The target is a PAS fold from Legionellaceae: MKFNSEEEEKLATFMFQLLDKLLSPNLVCNEIGVILFANKSYKELGTDKPEDKPFWNVYPLQSTVPDYFKQAVEQRVETRSEIAVAERTFIVRVIPVSNILVNESIYMIHFEDITSHHKLILISN

The starting design is a 65-residue minibinder: RRLSRAAFREALRLLARAARIIERAQRRARRDDDDDDDRRRRNAIEIRTAISLLPRALQILLGNR

The binder lays two helices across a largely hydrophobic site. Its first helix runs along a target helix bearing Leu11, Phe14, Met15 and Leu18. Its second reaches the target's strands at Ile95, Met108 and His110, and a loop at Val97. All structures and changes in binding described here are computed, not measured in the lab.

Each candidate is made from the best design so far and compared with it.

## A11Y + L12K + Q26W

Is predicted binding lower or higher after A11Y + L12K + Q26W? Much lower.

In the starting design, the binder's Leu12 rests against the target's Leu11, Ala11 grazes the same residue, and Gln26 hydrogen-bonds to the backbone of the target's Lys21. The candidate cannot be placed reliably, so its contacts are unknown. A charged lysine beside a hydrophobic patch is a plausible problem, but so is either bulky ring.

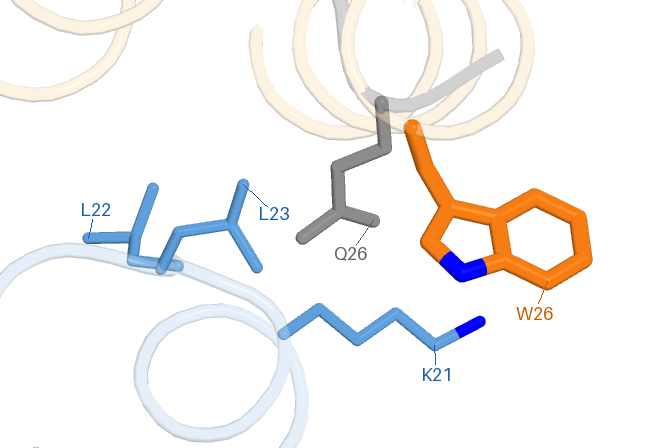
Q26W beside the target's Lys21, Leu22 and Leu23, with the old side chain in gray, the new one in orange and target residues in blue. Here and below, any dashes link polar atoms that lie close in one sampled model; the description keeps to bonds found in a majority of the models.

## L3M + L12Y + L62I

Is L3M + L12Y + L62I likely to harm binding? No, it is predicted to be neutral.

Near the binder's N-terminus, Met3 adds contact with the target's Leu11 but loses a backbone hydrogen bond to Glu8. Tyr12 extends from Leu11 to Phe14, and Ile62 leaves Phe3 and Ile106 for the target's Val97 to Asn99 loop. These gains and losses may cancel, and the starting design stays.

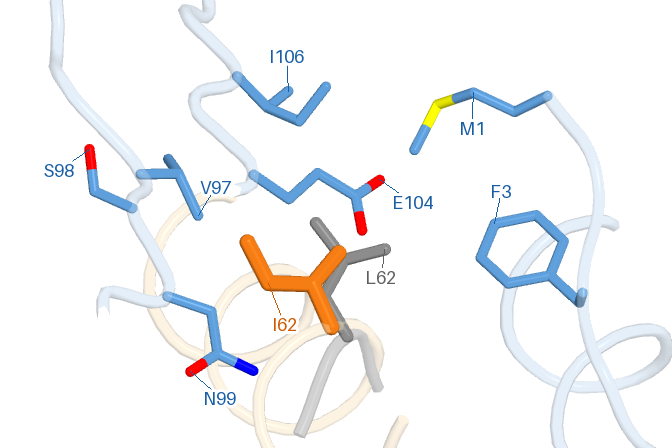
L62I with the target's Phe3, Val97, Ser98, Asn99 and Ile106.

## F8Y + Q26W + L58I

What effect does F8Y + Q26W + L58I have? A strongly unfavourable one: modelled binding suffers badly.

On the first helix, Tyr8 keeps the target's Glu7 and Leu11 but loses Glu8, while Trp26 retains the hydrogen bond to Lys21 and adds contact with Leu23. On the second, Ile58 loses the target's Met108, and the binder's Pro55, Leu61 and Leu62 also shed contacts. The second helix may be poorly seated, though this candidate cannot single out a cause.

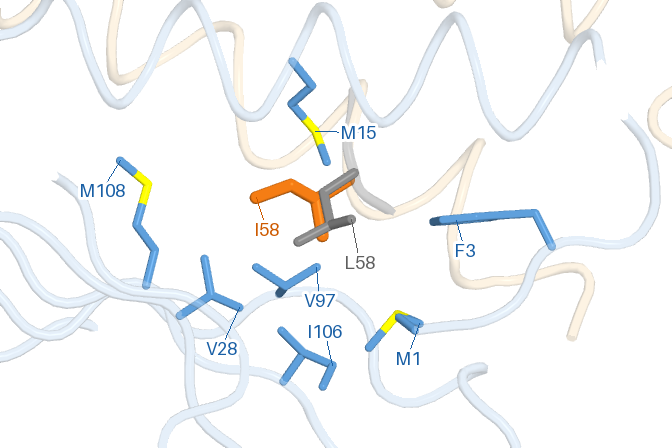
L58I among the target's Met15, Val28, Val97 and Met108.

## A11L + A18V + I22M

Tighter or looser binding after A11L + A18V + I22M? Far looser, by prediction.

The binder's Ala11 and Ala18 only brush the target's Leu11 and Leu18, respectively, and its Ile22 sits against Leu22. Larger hydrophobic groups might fill gaps here, yet no dependable complex emerges. Perhaps the helices already lie too close for extra bulk, but there are no new contacts to confirm that.

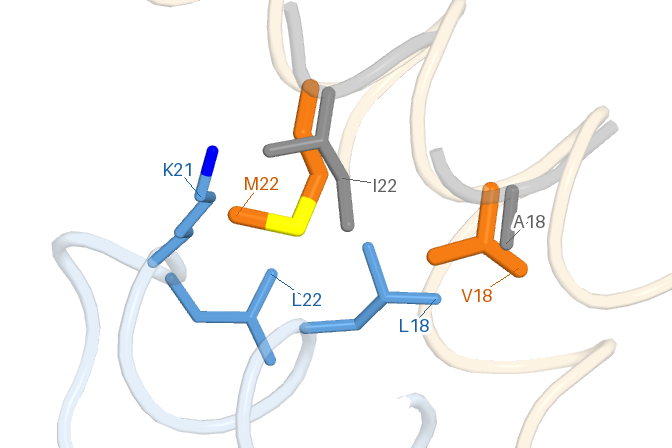
I22M and A18V opposite the target's Leu18, Lys21 and Leu22.

## P55V

What is the verdict on P55V: tighter, looser or the same? Predicted binding is tighter.

Pro55 lies within the binder's second helix, against the target's Ile95 and Met108. Valine keeps both and adds Val97. Elsewhere, the binder's Leu12 gains the target's Phe14, Ile22 gains Lys21 and Leu54 gains Leu18, although Leu58 loses Met108.

Proline cannot donate a backbone hydrogen bond and tends to bend a helix. Valine probably helps by allowing a more regular helix while staying compact and hydrophobic. P55V is carried forward, making this the best design so far.

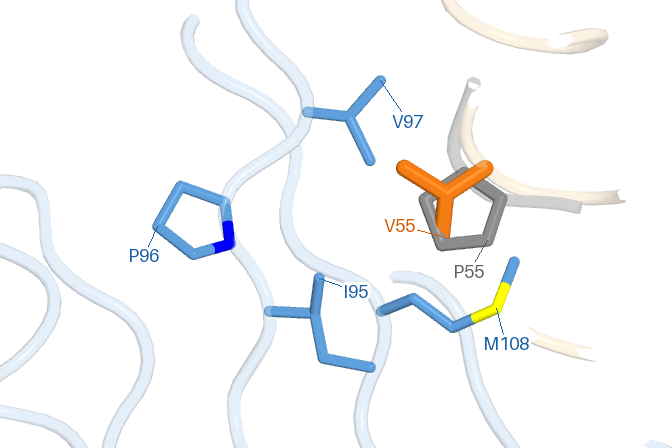
P55V against the target's Ile95, Val97 and Met108.

## R65Q

How does R65Q alter the interaction? It leaves the predicted strength essentially unaltered.

The binder's last residue, Arg65, hydrogen-bonds to the backbone of the target's Lys2 and leans on Phe3. Glutamine makes no lasting contact, and neighbouring Asn64 loses its hydrogen bond to the target's Glu8. Chain ends are often mobile, which may explain why these contacts count for little. Arg65 stays.

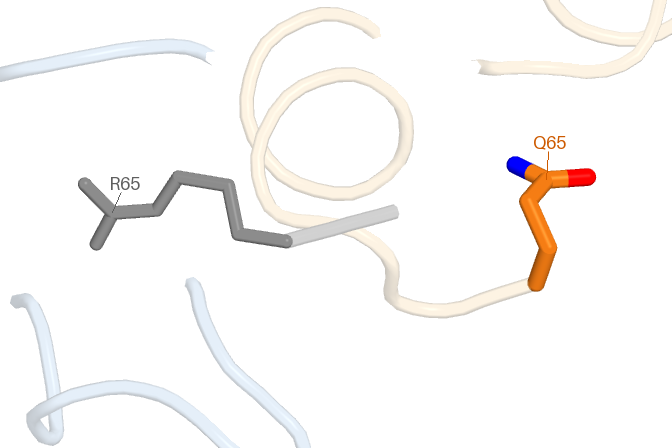
R65Q, with the old binder laid onto the new pose and no target residue close enough to draw.

## L58F

Is binding expected to be lower or higher after L58F? Neither; it is essentially the same.

Leu58, on the second helix, now contacts the target's Met15 and Val97. Phenylalanine keeps these and also reaches Met1, Val28, Ile106 and Met108. The pocket appears to have room for a ring, but touching more residues brings no predicted advantage, so leucine remains.

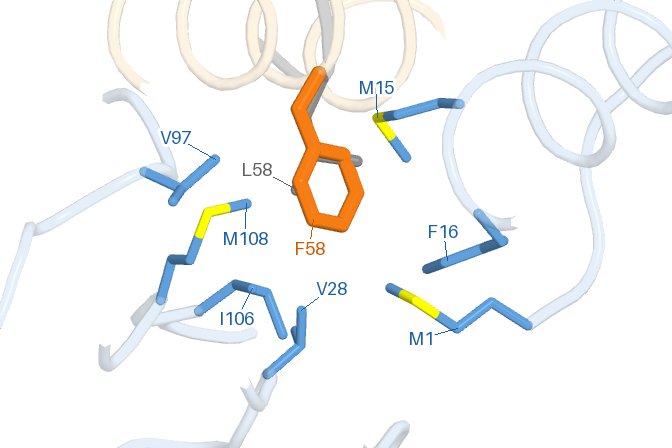
L58F among the target's Met1, Met15, Val28, Val97, Ile106 and Met108.

## A29R

Is A29R likely to be harmful? No, its predicted effect is neutral.

Ala29, far along the binder's first helix, only skims the target's Leu23. Arginine is long enough to lie against that leucine, but forms no salt bridge. This peripheral contact seems to add little, and the mutation is not kept.

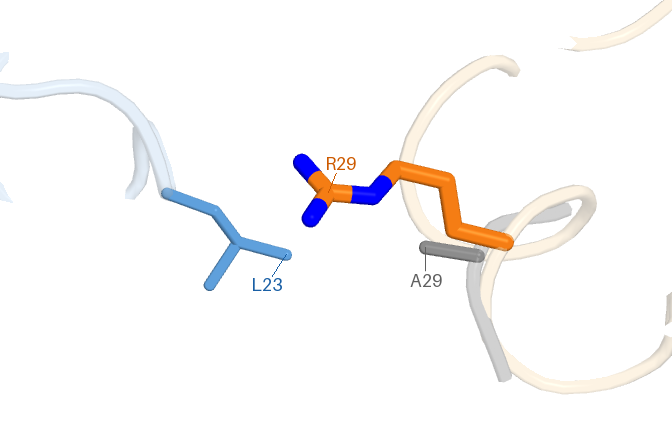
A29R next to the target's Leu23.

## Q59R

What does Q59R do to binding? In the model it is neutral, with binding about unchanged.

Gln59, on the second helix, rests against the target's Val97. Arginine preserves that contact and hydrogen-bonds to the backbones of Pro96 and Val97. Meanwhile, the binder's Asn64 trades its hydrogen bond with Glu8 for contact with Ser98. Exposed hydrogen bonds compete with water, which may limit their value. Gln59 stays.

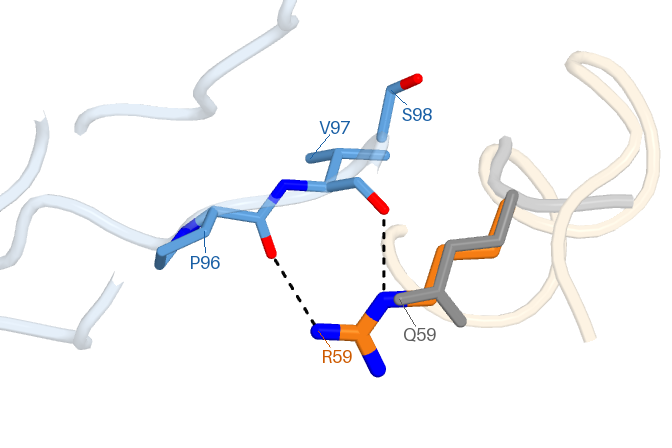
Q59R beside the target's Pro96, Val97 and Ser98.

## R1H + L58F + N64S

Tighter or looser after R1H + L58F + N64S? Neither, really, according to the prediction.

His1 gives up the backbone hydrogen bond that Arg1 makes with the target's Asn4. At the binder's other end, Ser64 keeps a backbone bond to Asn4 but loses the bond to Glu8. Phe58 again spreads across its pocket. The result fits the idea that terminal polar contacts matter little, and none of these mutations is adopted.

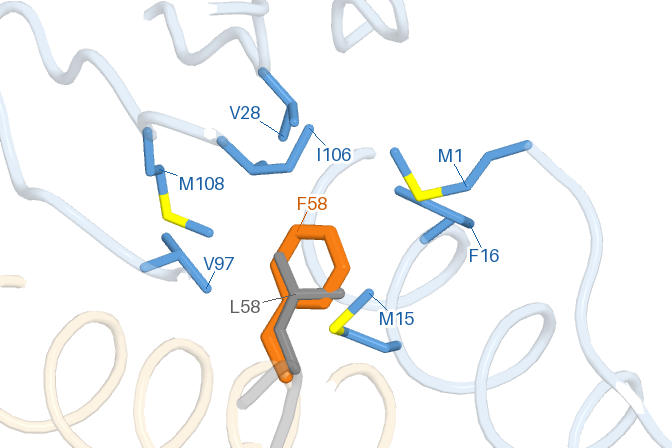
L58F surrounded by the target's Met1, Met15, Val28, Val97 and Ile106.

## R1H + A29R + Q59R

Does R1H + A29R + Q59R give tighter, looser or the same binding? The computed verdict is about the same.

Arg29 again meets the target's Leu23, Arg59 bonds to the backbones of Pro96 and Val97, and His1 loses the bond to Asn4. Each arginine is neutral alone, and combining them with His1 reveals no hidden benefit. The P55V design remains the best so far.

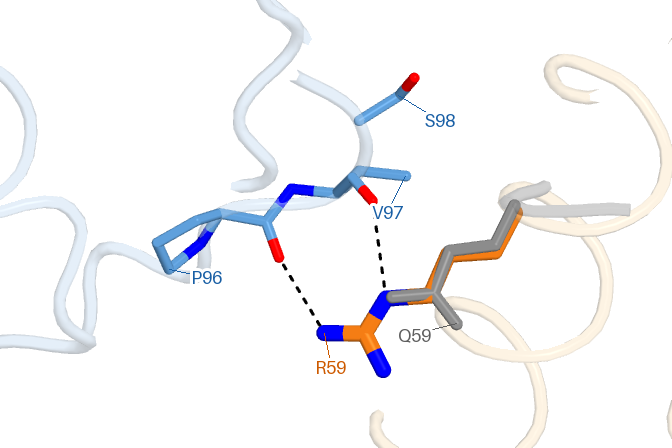
Q59R alongside the target's Pro96, Val97 and Ser98.

## L58I

How does L58I change the interaction? The modelled interaction is greatly diminished.

Like leucine, Ile58 contacts the target's Met15 and Val97, and the only loss is between the binder's Leu61 and the target's Ala12. That hardly explains so large a drop. Shape may: isoleucine branches at the beta carbon, right beside the backbone, whereas leucine and the tolerated phenylalanine branch farther out. L58I could also account for the poor showing of F8Y + Q26W + L58I.

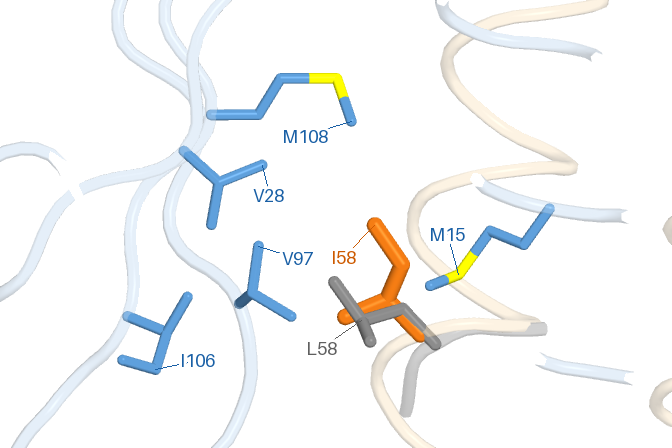
L58I with the target's Met15, Val28, Val97, Ile106 and Met108.

## L61I

Is modelled binding lower or higher after L61I? Neither; it hardly changes.

Leu61, late in the second helix, sits among the target's Phe3, Glu8, Leu11 and Ala12. Isoleucine keeps all but Ala12, with some contacts shifting elsewhere. The swap that is so costly at position 58 is tolerated about a helical turn away, suggesting a less confined spot. Leu61 is retained.

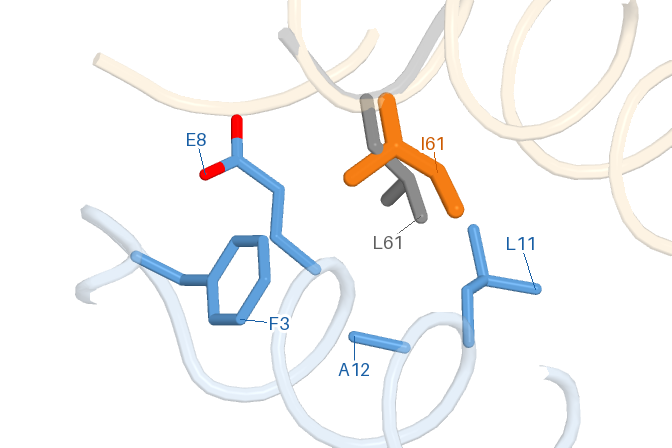
L61I near the target's Phe3, Glu8, Leu11 and Ala12.

## L15I

Is L15I likely to hurt binding? No, it is expected to be neutral.

The binder's Leu15 faces the target helix, touching Leu11, Phe14, Met15 and Leu18. Isoleucine holds only Leu11 and Met15. New contacts from the binder's Phe8 to Glu8, and from Gln26 to Leu22 and Leu23, may compensate. Leu15 stays.

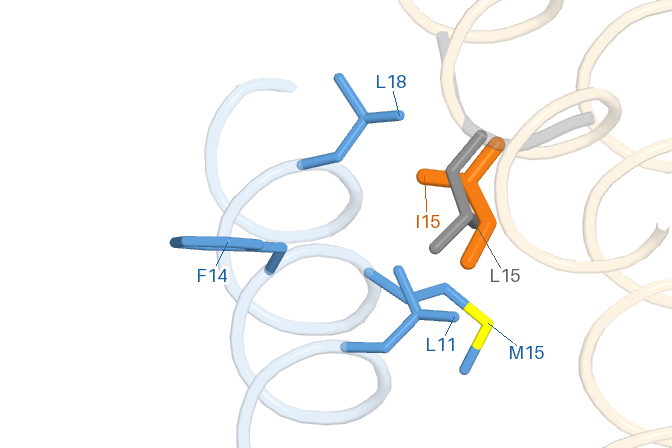
L15I facing the target's Leu11, Phe14, Met15 and Leu18.

## I22V + Q26I + V55E

What is the effect of I22V + Q26I + V55E? Very unfavourable: predicted binding falls sharply.

No trustworthy pose is found, so only the old contacts can guide us. Val22 shortens a side chain that meets the target's Leu18, Lys21 and Leu22. Ile26 cannot offer glutamine's side-chain hydrogen bond, and Glu55 would bring a charge against Ile95, Val97 and Met108. Burying that charge is an obvious suspect, but its effect is not isolated.

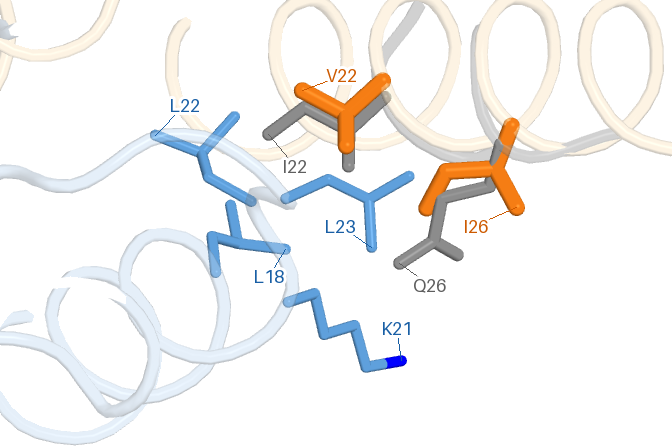
I22V and Q26I near the target's Leu18, Lys21, Leu22 and Leu23, with the candidate laid onto the earlier design's pose.

## R2H + V55M + L58V

Tighter or looser binding after R2H + V55M + L58V? Much looser, in the model.

His2 picks up the target's Asn4, while Met55 and Val58 touch the same residues as their predecessors. Contacts elsewhere reshuffle, with the binder's Leu12 losing Phe14 and Leu61 losing Glu8, but these changes explain little. Valine is beta-branched like isoleucine, which fits the shape argument at position 58, although Met55 or His2 could contribute.

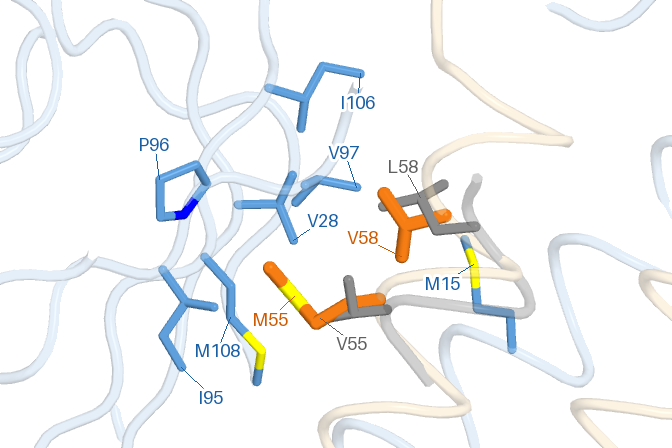
V55M and L58V against the target's Met15, Ile95, Val97 and Met108.

## A25M + I47T + G63A

And the verdict on A25M + I47T + G63A? Binding is predicted to be tighter.

On the first helix, Met25 lightly touches the target's Leu22, where alanine had no stable contact. On the second, position 47 moves from Leu22 to His110, a polar neighbour that may suit threonine. Ala63, like the glycine before it, makes no lasting target contact, but alanine generally stabilises helices. The binder's Gln26 loses its hydrogen bond to Lys21, so that bond appears dispensable. No single mutation can take the credit, and all three are carried forward.

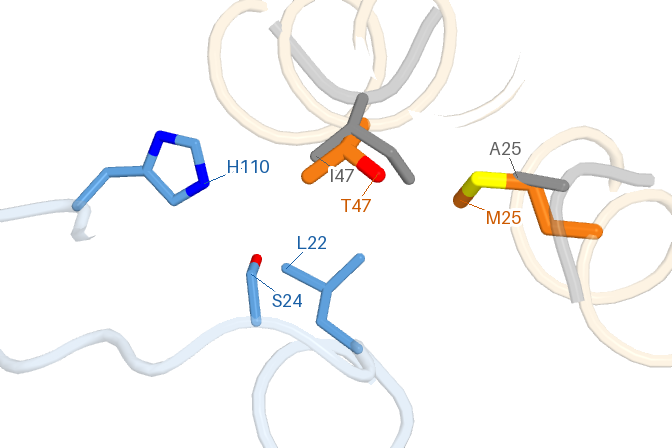
I47T and A25M beside the target's Leu22, Ser24 and His110.

## What this target wants

The best design overall carries A25M + I47T + P55V + G63A and is predicted to bind far better than the start, with a confidently modelled interface.

Its sequence is: RRLSRAAFREALRLLARAARIIERMQRRARRDDDDDDDRRRRNAIETRTAISLLVRALQILLANR

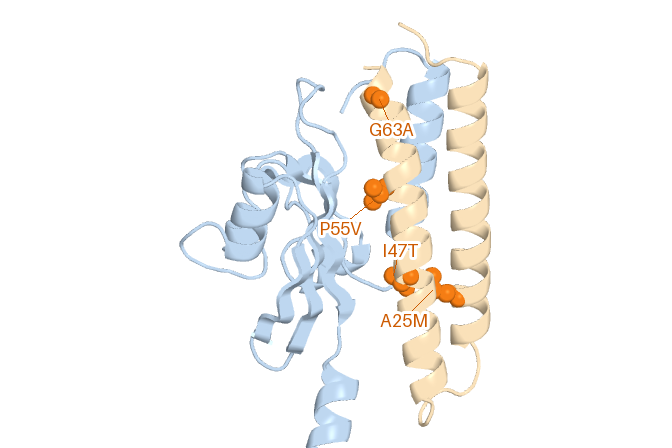
The final complex, with the target in pale blue, the binder in pale orange and the side chains that differ from the start as orange spheres.

The predictions favour a broad hydrophobic face on both binder helices. On the first, Phe8, Leu12, Leu15, Ala19 and Ile22 cover the target from Leu11 to Leu22. On the second, Ile51, Leu54, Val55, Leu58, Leu61 and Leu62 span that helix, the strands and the target's N-terminal Phe3.

The clearest preferences are at binder positions 55 and 58. At 55, compact, hydrophobic valine is favoured over proline against the target's Ile95, Val97 and Met108. At 58, leucine or phenylalanine suits the pocket by Met15 and Val97; isoleucine is best avoided, and probably valine too. Positions 15 and 61 accept either leucine or isoleucine. Met25, Thr47 and Ala63 are favoured as a set.

Extra contacts from arginine at 29 or 59 bring no predicted gain, and the polar contacts at the binder's ends seem expendable. The predictions also advise caution with added bulk at 11 and 18, lysine at 12, replacements for Ile22 or Gln26, and glutamate or methionine at 55, though these appear only in combinations and none can be blamed individually.